The target is bis(5'-nucleosyl)-tetraphosphatase from Traorella, possibly just one domain of it.

Target sequence: MEKSCGIILYTNIERKRYYLLIKDERGKIGFPKGHIEKNETELECALRETWEETSIMPDINSKFYKQIQYRLPNGSIKHVVYYLGYFEKQVPTHQQGYEHFEYLLLTYQEAIRALTHDNTKKILLDAESYLNQGWHYSF

Starting minibinder sequence: MKKYKGLEGYKKILKKYLGEDNSEAIERIAKYAEKMLIKNGFTKEEAQEILSIESTKELNERYQEIYESKK

Structure prediction before any mutation:
């Protein structure tokens, strides 16, 4: 049983929403995430992995929490937990050891097409729907 | 923006998300953030300046400023 924790990162540029995705060395595109460590809470893991991979300390949405579960090629079950986090526009940077990530800042429509796995597309849809419900028009 | 000492700005940010009854996790996360900054070439003083900031926006901005000054 493997568990990973991550954060769907979003920002707003000129009143338009963008999601930050990571393309790894294998060309797989997803959200920042990584394996939970002993004695780590899920949110602690998500924040640590996001910091390591992007150097972003996001504003966490306390009401968004989603899980996915799938079977790995070796037959074991993987659990992934996702939080939702806002960041102000900034250039993501990597910590030592993560120099091979590529960062993609994409609209919802671009991100839904770019994500490698269908289960992450479903989670992105949930995030987009959640954020649209909370959108408040201001002048 | 705030002149908190050490990690207290970031701990206030974390308290928003984790609540007061998670003080041990808040401490661990804040100490881990300091450790990672130091591991990546920030001085302890720089790390503590960044983590003394109570606003995530300003915290990230200060991080970026110092990070860029080291390139």
């Amino acid at each position: 049983m493997e568990k990973s924790c991550g954060i769907i990162l979003y920002t707003n540029i000129e009143r338009k929403r963008y999601y930050l995705l990571i393309k790894d060395e294998r060309g797989k595109i997803g959200f920042p995430k990584g394996h939970i460590e002993k004695n780590e809470t899920e949110l602690e893991c998500a924040l640590r992995e996001t910091w390591e991979e992007t150097s972003i300390m996001p504003d966490i949405n306390s009401k968004f929490y989603k899980q996915i579960q799938y079977r790995l090629p070796n037959g074991s079950i993987k659990h992934v937990v996702y939080y939702l986090g806002y960041f102000e526009k900034q250039v993501p940077t990597h910590q030592q050891g993560y120099e091979h990530f590529e960062y993609l800042l994409l609209t919802y429509q671009e991100a839904i097409r770019a994500l490698t796995h269908d289960n992450t597309k479903k989670i992105l849809l949930d995030a987009e729907s959640y954020l649209n419900q909370g959108w408040h028009y201001s002048f | 923006m705030k002149k908190y000492k050490g990690l207290e700005g970031y701990k206030k940010i974390l308290k928003k998300y984790l609540g007061e009854d998670n003080s041990e996790a808040i401490e661990r996360i804040a100490k881990y953030a300091e450790k990672m900054l130091i591991k990546n070439g920030f001085t302890k003083e720089e790390a503590q300046e960044i983590l003394s900031i109570e606003s995530t926006k300003e915290l990230n901005e200060r991080y970026q400023e110092i990070y860029e000054s080291k390139k």

Every structure and outcome here is a computer's prediction, and none is a laboratory measurement.

Problem: Is the effect of the binder edits Y10W/A25L on predicted affinity positive, negative, or null?

Solution: Negative. These edits enlarge side chains in helices 1 and 2. Neither the start nor the variant docks convincingly, so contacts cannot explain the drop. The starting design remains the current lead.

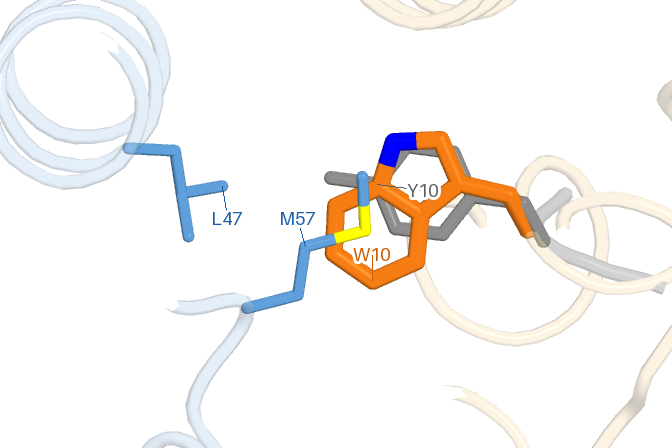
Binder edit Y10W near target L47 and M57, with the old side chain in gray, the new in orange and target residues in blue. The close-ups each come from a single predicted structure, whose polar contacts are dashed; the text counts only contacts that most of the models share.

Problem: Does L14F/R28K bring about stronger predicted binding than that of the current lead?

Solution: No, predicted binding weakens. Helix 1 gains an aromatic ring and helix 2 swaps one positive side chain for another, but there is still no reliable pose to interpret. Both edits are dropped.

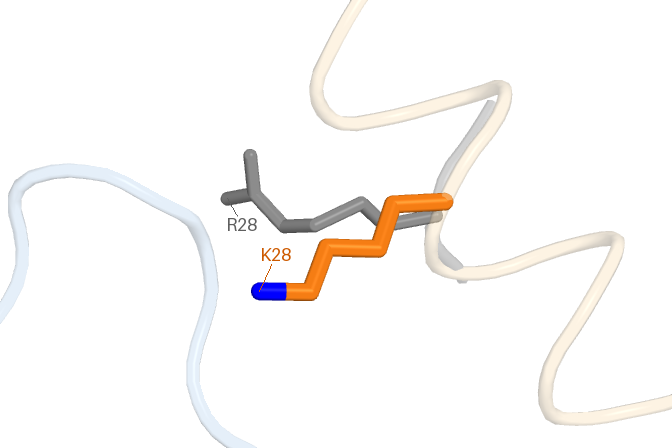
R28K, with the old binder laid onto the new pose and no target residue near enough to draw.

Problem: Describe the change in predicted affinity resulting from T56V/K57R.

Solution: Predicted affinity rises sharply, and a credible pose appears. In helix 4, V56 rests against target D59, while R57 grazes target E88. Replacing threonine's hydroxyl with a methyl may ease burial, and arginine may suit the nearby acid, though their contributions cannot be separated. This variant becomes the current lead.

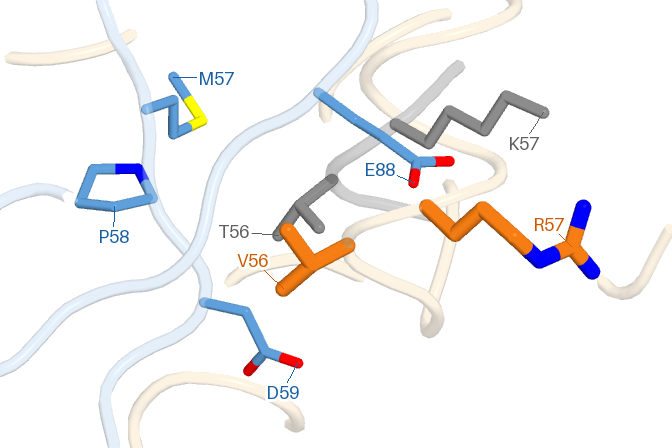
T56V/K57R beside target M57, P58, D59 and E88.

Problem: Is K39E positive, negative, or null for predicted affinity?

Solution: Strongly negative. K39, in helix 2, only brushes target Q96, and E39 makes no lasting contact. So small a loss does not explain the result, although the charge reversal may matter on an acid-rich target. K39 stays.

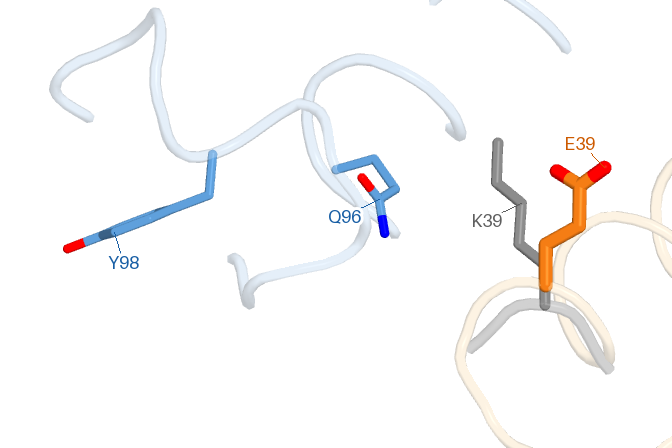
K39E near target Q96 and Y98.

Problem: Is V56S/N60F expected to bind more strongly than the current lead?

Solution: No, predicted binding weakens greatly. In helix 4, S56 hardly reaches target D59, against which valine packed. N60 hydrogen-bonds to the backbone of target M57 and leans on Q90, whereas F60 lies against M57, P58 and D59 with no such bond.

Elsewhere, binder Y17 loses its hydrogen bond to target D59 and binder L59 leaves target M57. New packing by binder Y17 on target S62 and binder Q64 on target K89 apparently cannot compensate. Neither edit is kept.

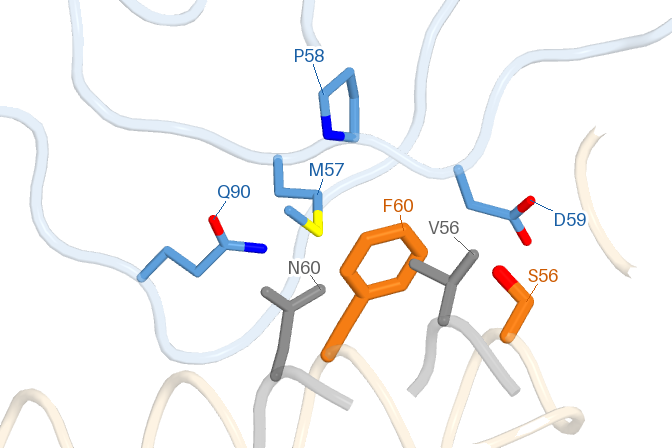
V56S/N60F beside target M57, P58, D59 and Q90.

Problem: How does predicted affinity change with R57N/N60Q?

Solution: It falls steeply, and the pose becomes uncertain. These helix 4 edits remove the positive charge near target E88 and lengthen the amide that bonded to the target's M57 backbone. Glutamine may be too long for that bond, but either edit could be responsible. The current lead stands.

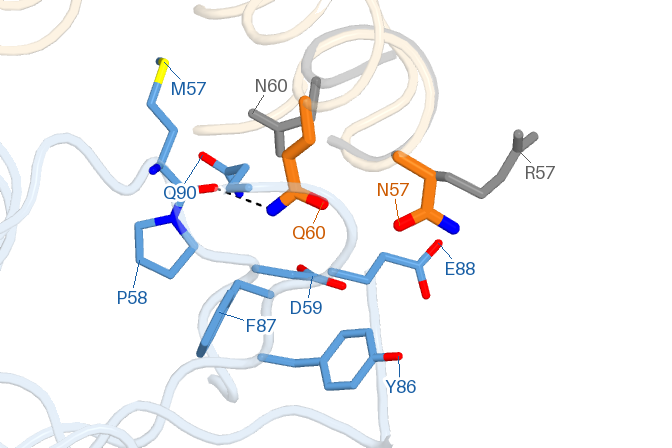
R57N/N60Q near target M57, P58, D59, Y86, F87, E88 and Q90.

Problem: Is the predicted effect of N60L on affinity positive, negative, or null?

Solution: Strongly negative, with no dependable pose. Leucine is close to asparagine in size, but its side chain cannot hydrogen-bond to the target's M57 backbone. This lone edit suggests that the position needs a well-placed polar group as well as bulk. N60 stays.

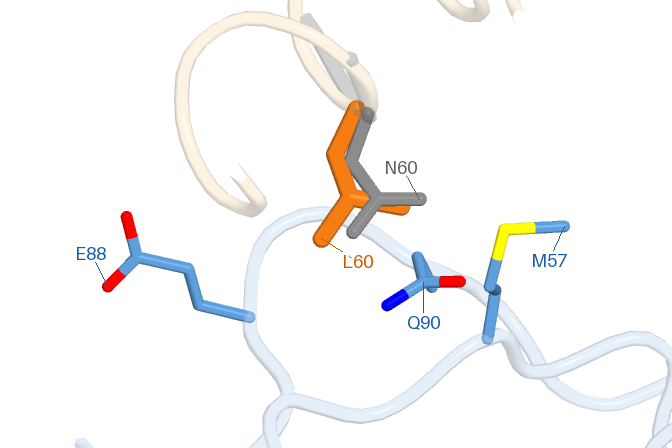
N60L laid onto the earlier pose, near target M57, E88 and Q90.

Problem: Does Y17N/M36F give stronger modelled binding than the current lead?

Solution: Yes, modelled binding strengthens, and the pose shifts. In helix 1, N17 keeps tyrosine's hydrogen bond to target D59 but gives up its packing on L43 and I60 and its bond to the I60 backbone. In helix 2, M36 lay against target W51, while F36 also reaches S55 and Q95.

Binder Y10 gains a bond to the target's P58 backbone, and binder I13 and L18 settle against target D59 and I60, respectively. Binder R28 loses its bond to the target's N39 backbone. The broad ring at 36 and smaller residue at 17 may seat the helices better, though neither is tested alone. This variant becomes the current lead.

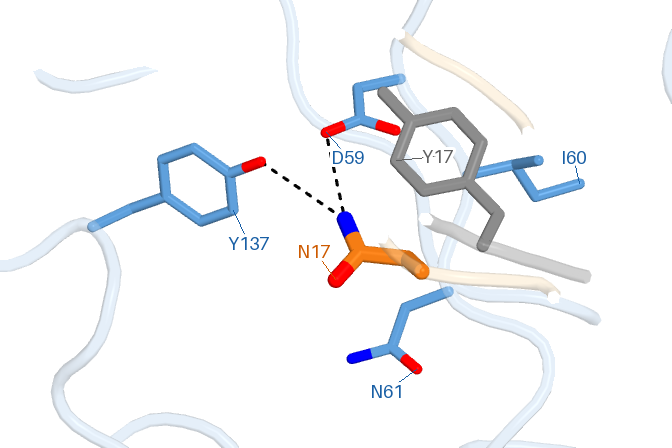
Y17N near target D59, I60, N61 and Y137, with the old binder laid onto the new pose.

Problem: Describe what I13R does to predicted affinity.

Solution: Predicted affinity rises. In helix 1, I13 merely packs against target D59, while R13 both packs there and forms a salt bridge. Pairing with that acid probably accounts for the gain.

Binder N17 also picks up a bond to the target's I60 backbone, although binder Y10 loses its contacts with target M57 and P58, and binder L18 leaves I60. R13 joins the current lead.

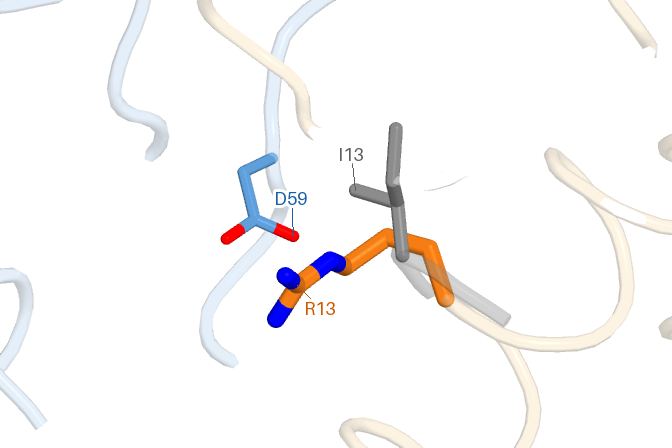
I13R beside target D59.

Problem: Is the effect of N40Q on predicted affinity positive, negative, or null?

Solution: Essentially null. Both amides, in helix 2, rest on target Q95, but the longer glutamine hydrogen-bonds to target S55 instead of Q95. One bond appears to substitute for the other. The current lead keeps N40.

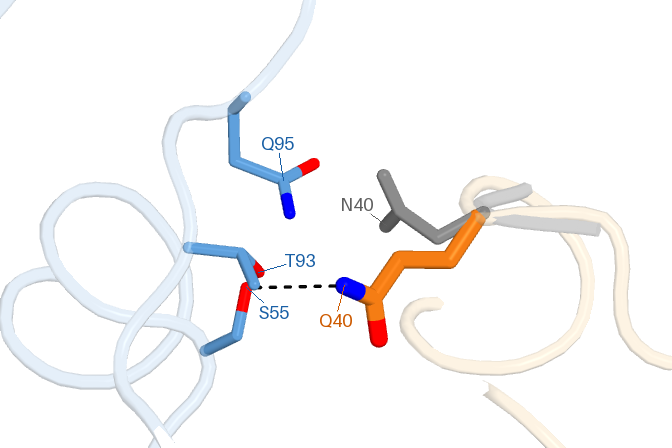
N40Q beside target S55, T93 and Q95.

Problem: Does Y32E/N60F bring about stronger predicted binding than that of the current lead?

Solution: No, predicted binding is far weaker, and the binder has no clear placement. Y32, in helix 2, lies against target R48 and W51 and hydrogen-bonds to E52. Glutamate removes the ring and could repel E52.

In helix 4, N60 now bonds to target Q90 and the backbones of M57 and E88, which phenylalanine's ring cannot do. Either loss could be enough, and both edits are discarded.

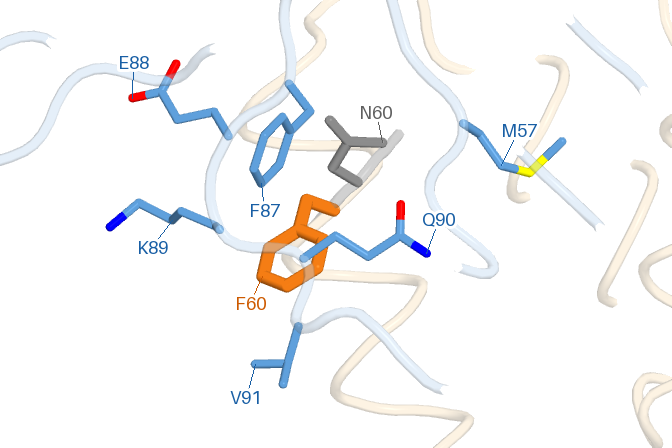
N60F laid onto the earlier pose, near target M57, F87, E88, K89, Q90 and V91.

Problem: What change in predicted affinity results from R28I/L37D?

Solution: Predicted affinity drops heavily, and no trustworthy pose remains. Both edits lie in helix 2. Isoleucine cannot reproduce R28's packed salt bridge with target E44, and aspartate puts a charge where L37 met the nonpolar target M57. Both are plausible mismatches, and neither is carried forward.

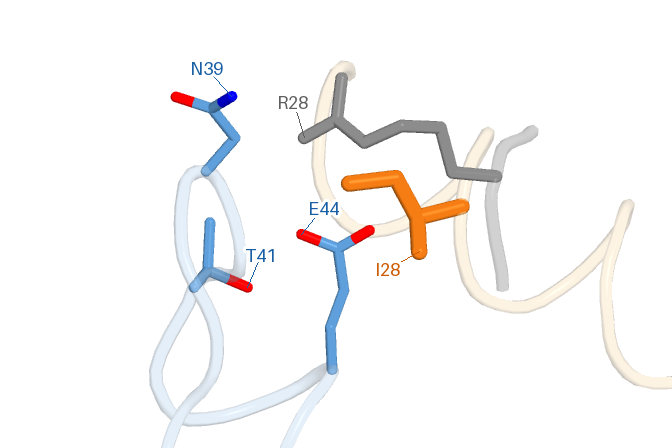
R28I laid onto the earlier pose, near target N39, T41 and E44.

Problem: For V56L/Q64T, is the predicted effect on affinity positive, negative, or null?

Solution: Strongly negative. In helix 4, V56 nestles against target P58, D59 and Y86, while L56 loses P58. Q64 packs against target V91 and bonds to its backbone, whereas the shorter T64 only skims K89.

Binder N17 and N60 also lose their bonds to the backbones of target I60 and M57, respectively, and binder L59 comes away from M57. These wider losses suggest a disturbed fit, which either edit might cause. The current lead is unchanged.

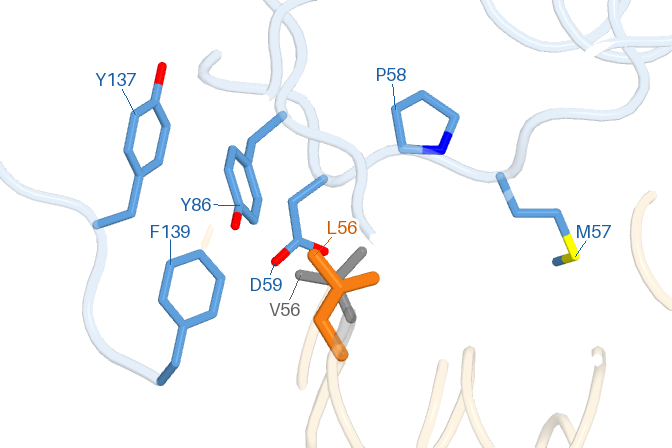
V56L among target M57, P58, D59, Y86, Y137 and F139.

Problem: Is Y10W on its own predicted to bind more strongly than the current lead?

Solution: No, predicted binding weakens markedly. Y10, in helix 1, makes only glancing contact with target W51. W10 packs against it, and binder L18 gains contact with target S62. These additions do not explain the decline, and they show that more contact need not make a better design. Y10 stays.

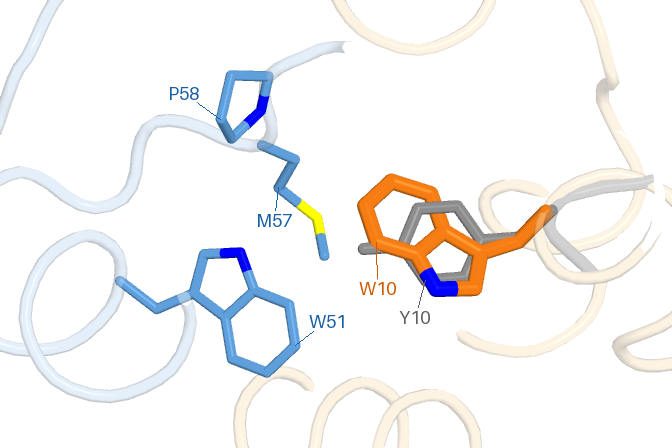
Y10W beside target W51, M57 and P58.

Problem: Describe the change in predicted affinity resulting from Y63L/Y67V.

Solution: Predicted affinity falls sharply, leaving the pose in doubt. Y63 and Y67, on successive turns of helix 4, cover target Q90 and T93, respectively. Smaller aliphatic side chains probably cover that loop less well, though the loss cannot be assigned to either edit. Both tyrosines stay.

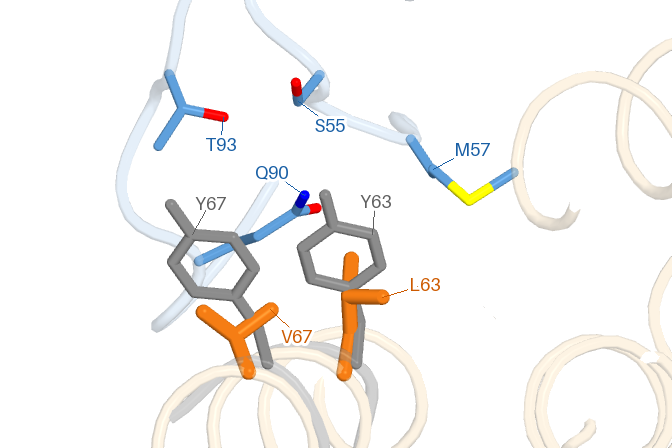
Y63L/Y67V laid onto the earlier pose, near target S55, M57, Q90 and T93.

Problem: Is the effect of R57L/Q64F on predicted affinity positive, negative, or null?

Solution: Strongly negative, with no convincing docking. In helix 4, R57 lies against target E88, though also near the like charge of K89. Leucine removes any repulsion along with the attraction, and F64 cannot make glutamine's bond to the target's V91 backbone. Losing polar partners for this loop is a likely cause, and both edits are dropped.

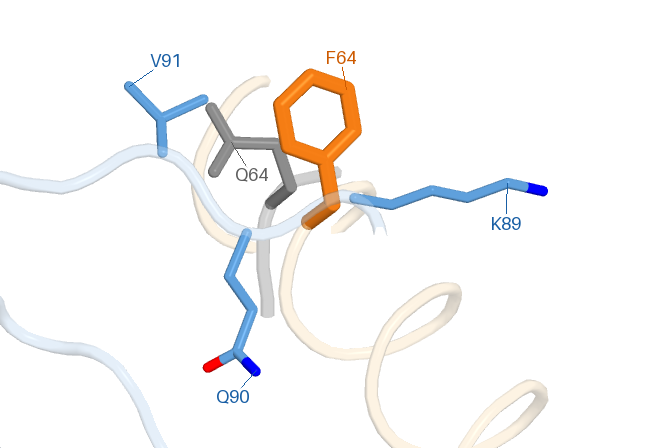
Q64F near target K89, Q90 and V91.

The best design overall carries I13R/Y17N/M36F/T56V/K57R. It has a confidently modelled interface and is predicted to bind far better than the start.

Final sequence: MKKYKGLEGYKKRLKKNLGEDNSEAIERIAKYAEKFLIKNGFTKEEAQEILSIESVRELNERYQEIYESKK

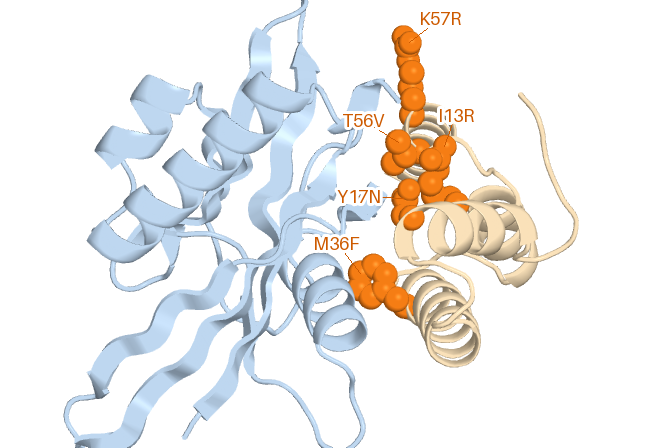
The final complex, with the target in pale blue, the binder in pale orange and side chains that differ from the start as orange spheres.

The predictions favor a binder that engages three neighboring patches. Around target D59, they favor a positive side chain at binder position 13, a compact hydrogen-bonding one at 17 and a small nonpolar one at 56. Arginine at 13 is the only gain traced to a single edit.

Along the target helix bearing E44 and W51, the favored design uses R28 for a salt bridge, I29 and A33 for packing, and aromatic rings at 32 and 36. Nearby, binder L37 and L59 cover target M57, and either asparagine or glutamine serves at binder position 40.

At the target loop from E88 to T93, the predictions favor binder N60 and Q64 to hydrogen-bond with the backbone, R57 beside the acid, and Y63 and Y67 for coverage.

They disfavor leucine at binder position 60, glutamate at 39 and tryptophan at 10, each tested alone. Paired edits give less certain warnings against resizing V56, removing the interface tyrosines at 32, 63 and 67, or adding acids at 32 and 37. Above all, the predictions favor keeping well-placed polar contacts over trading them for hydrophobic bulk.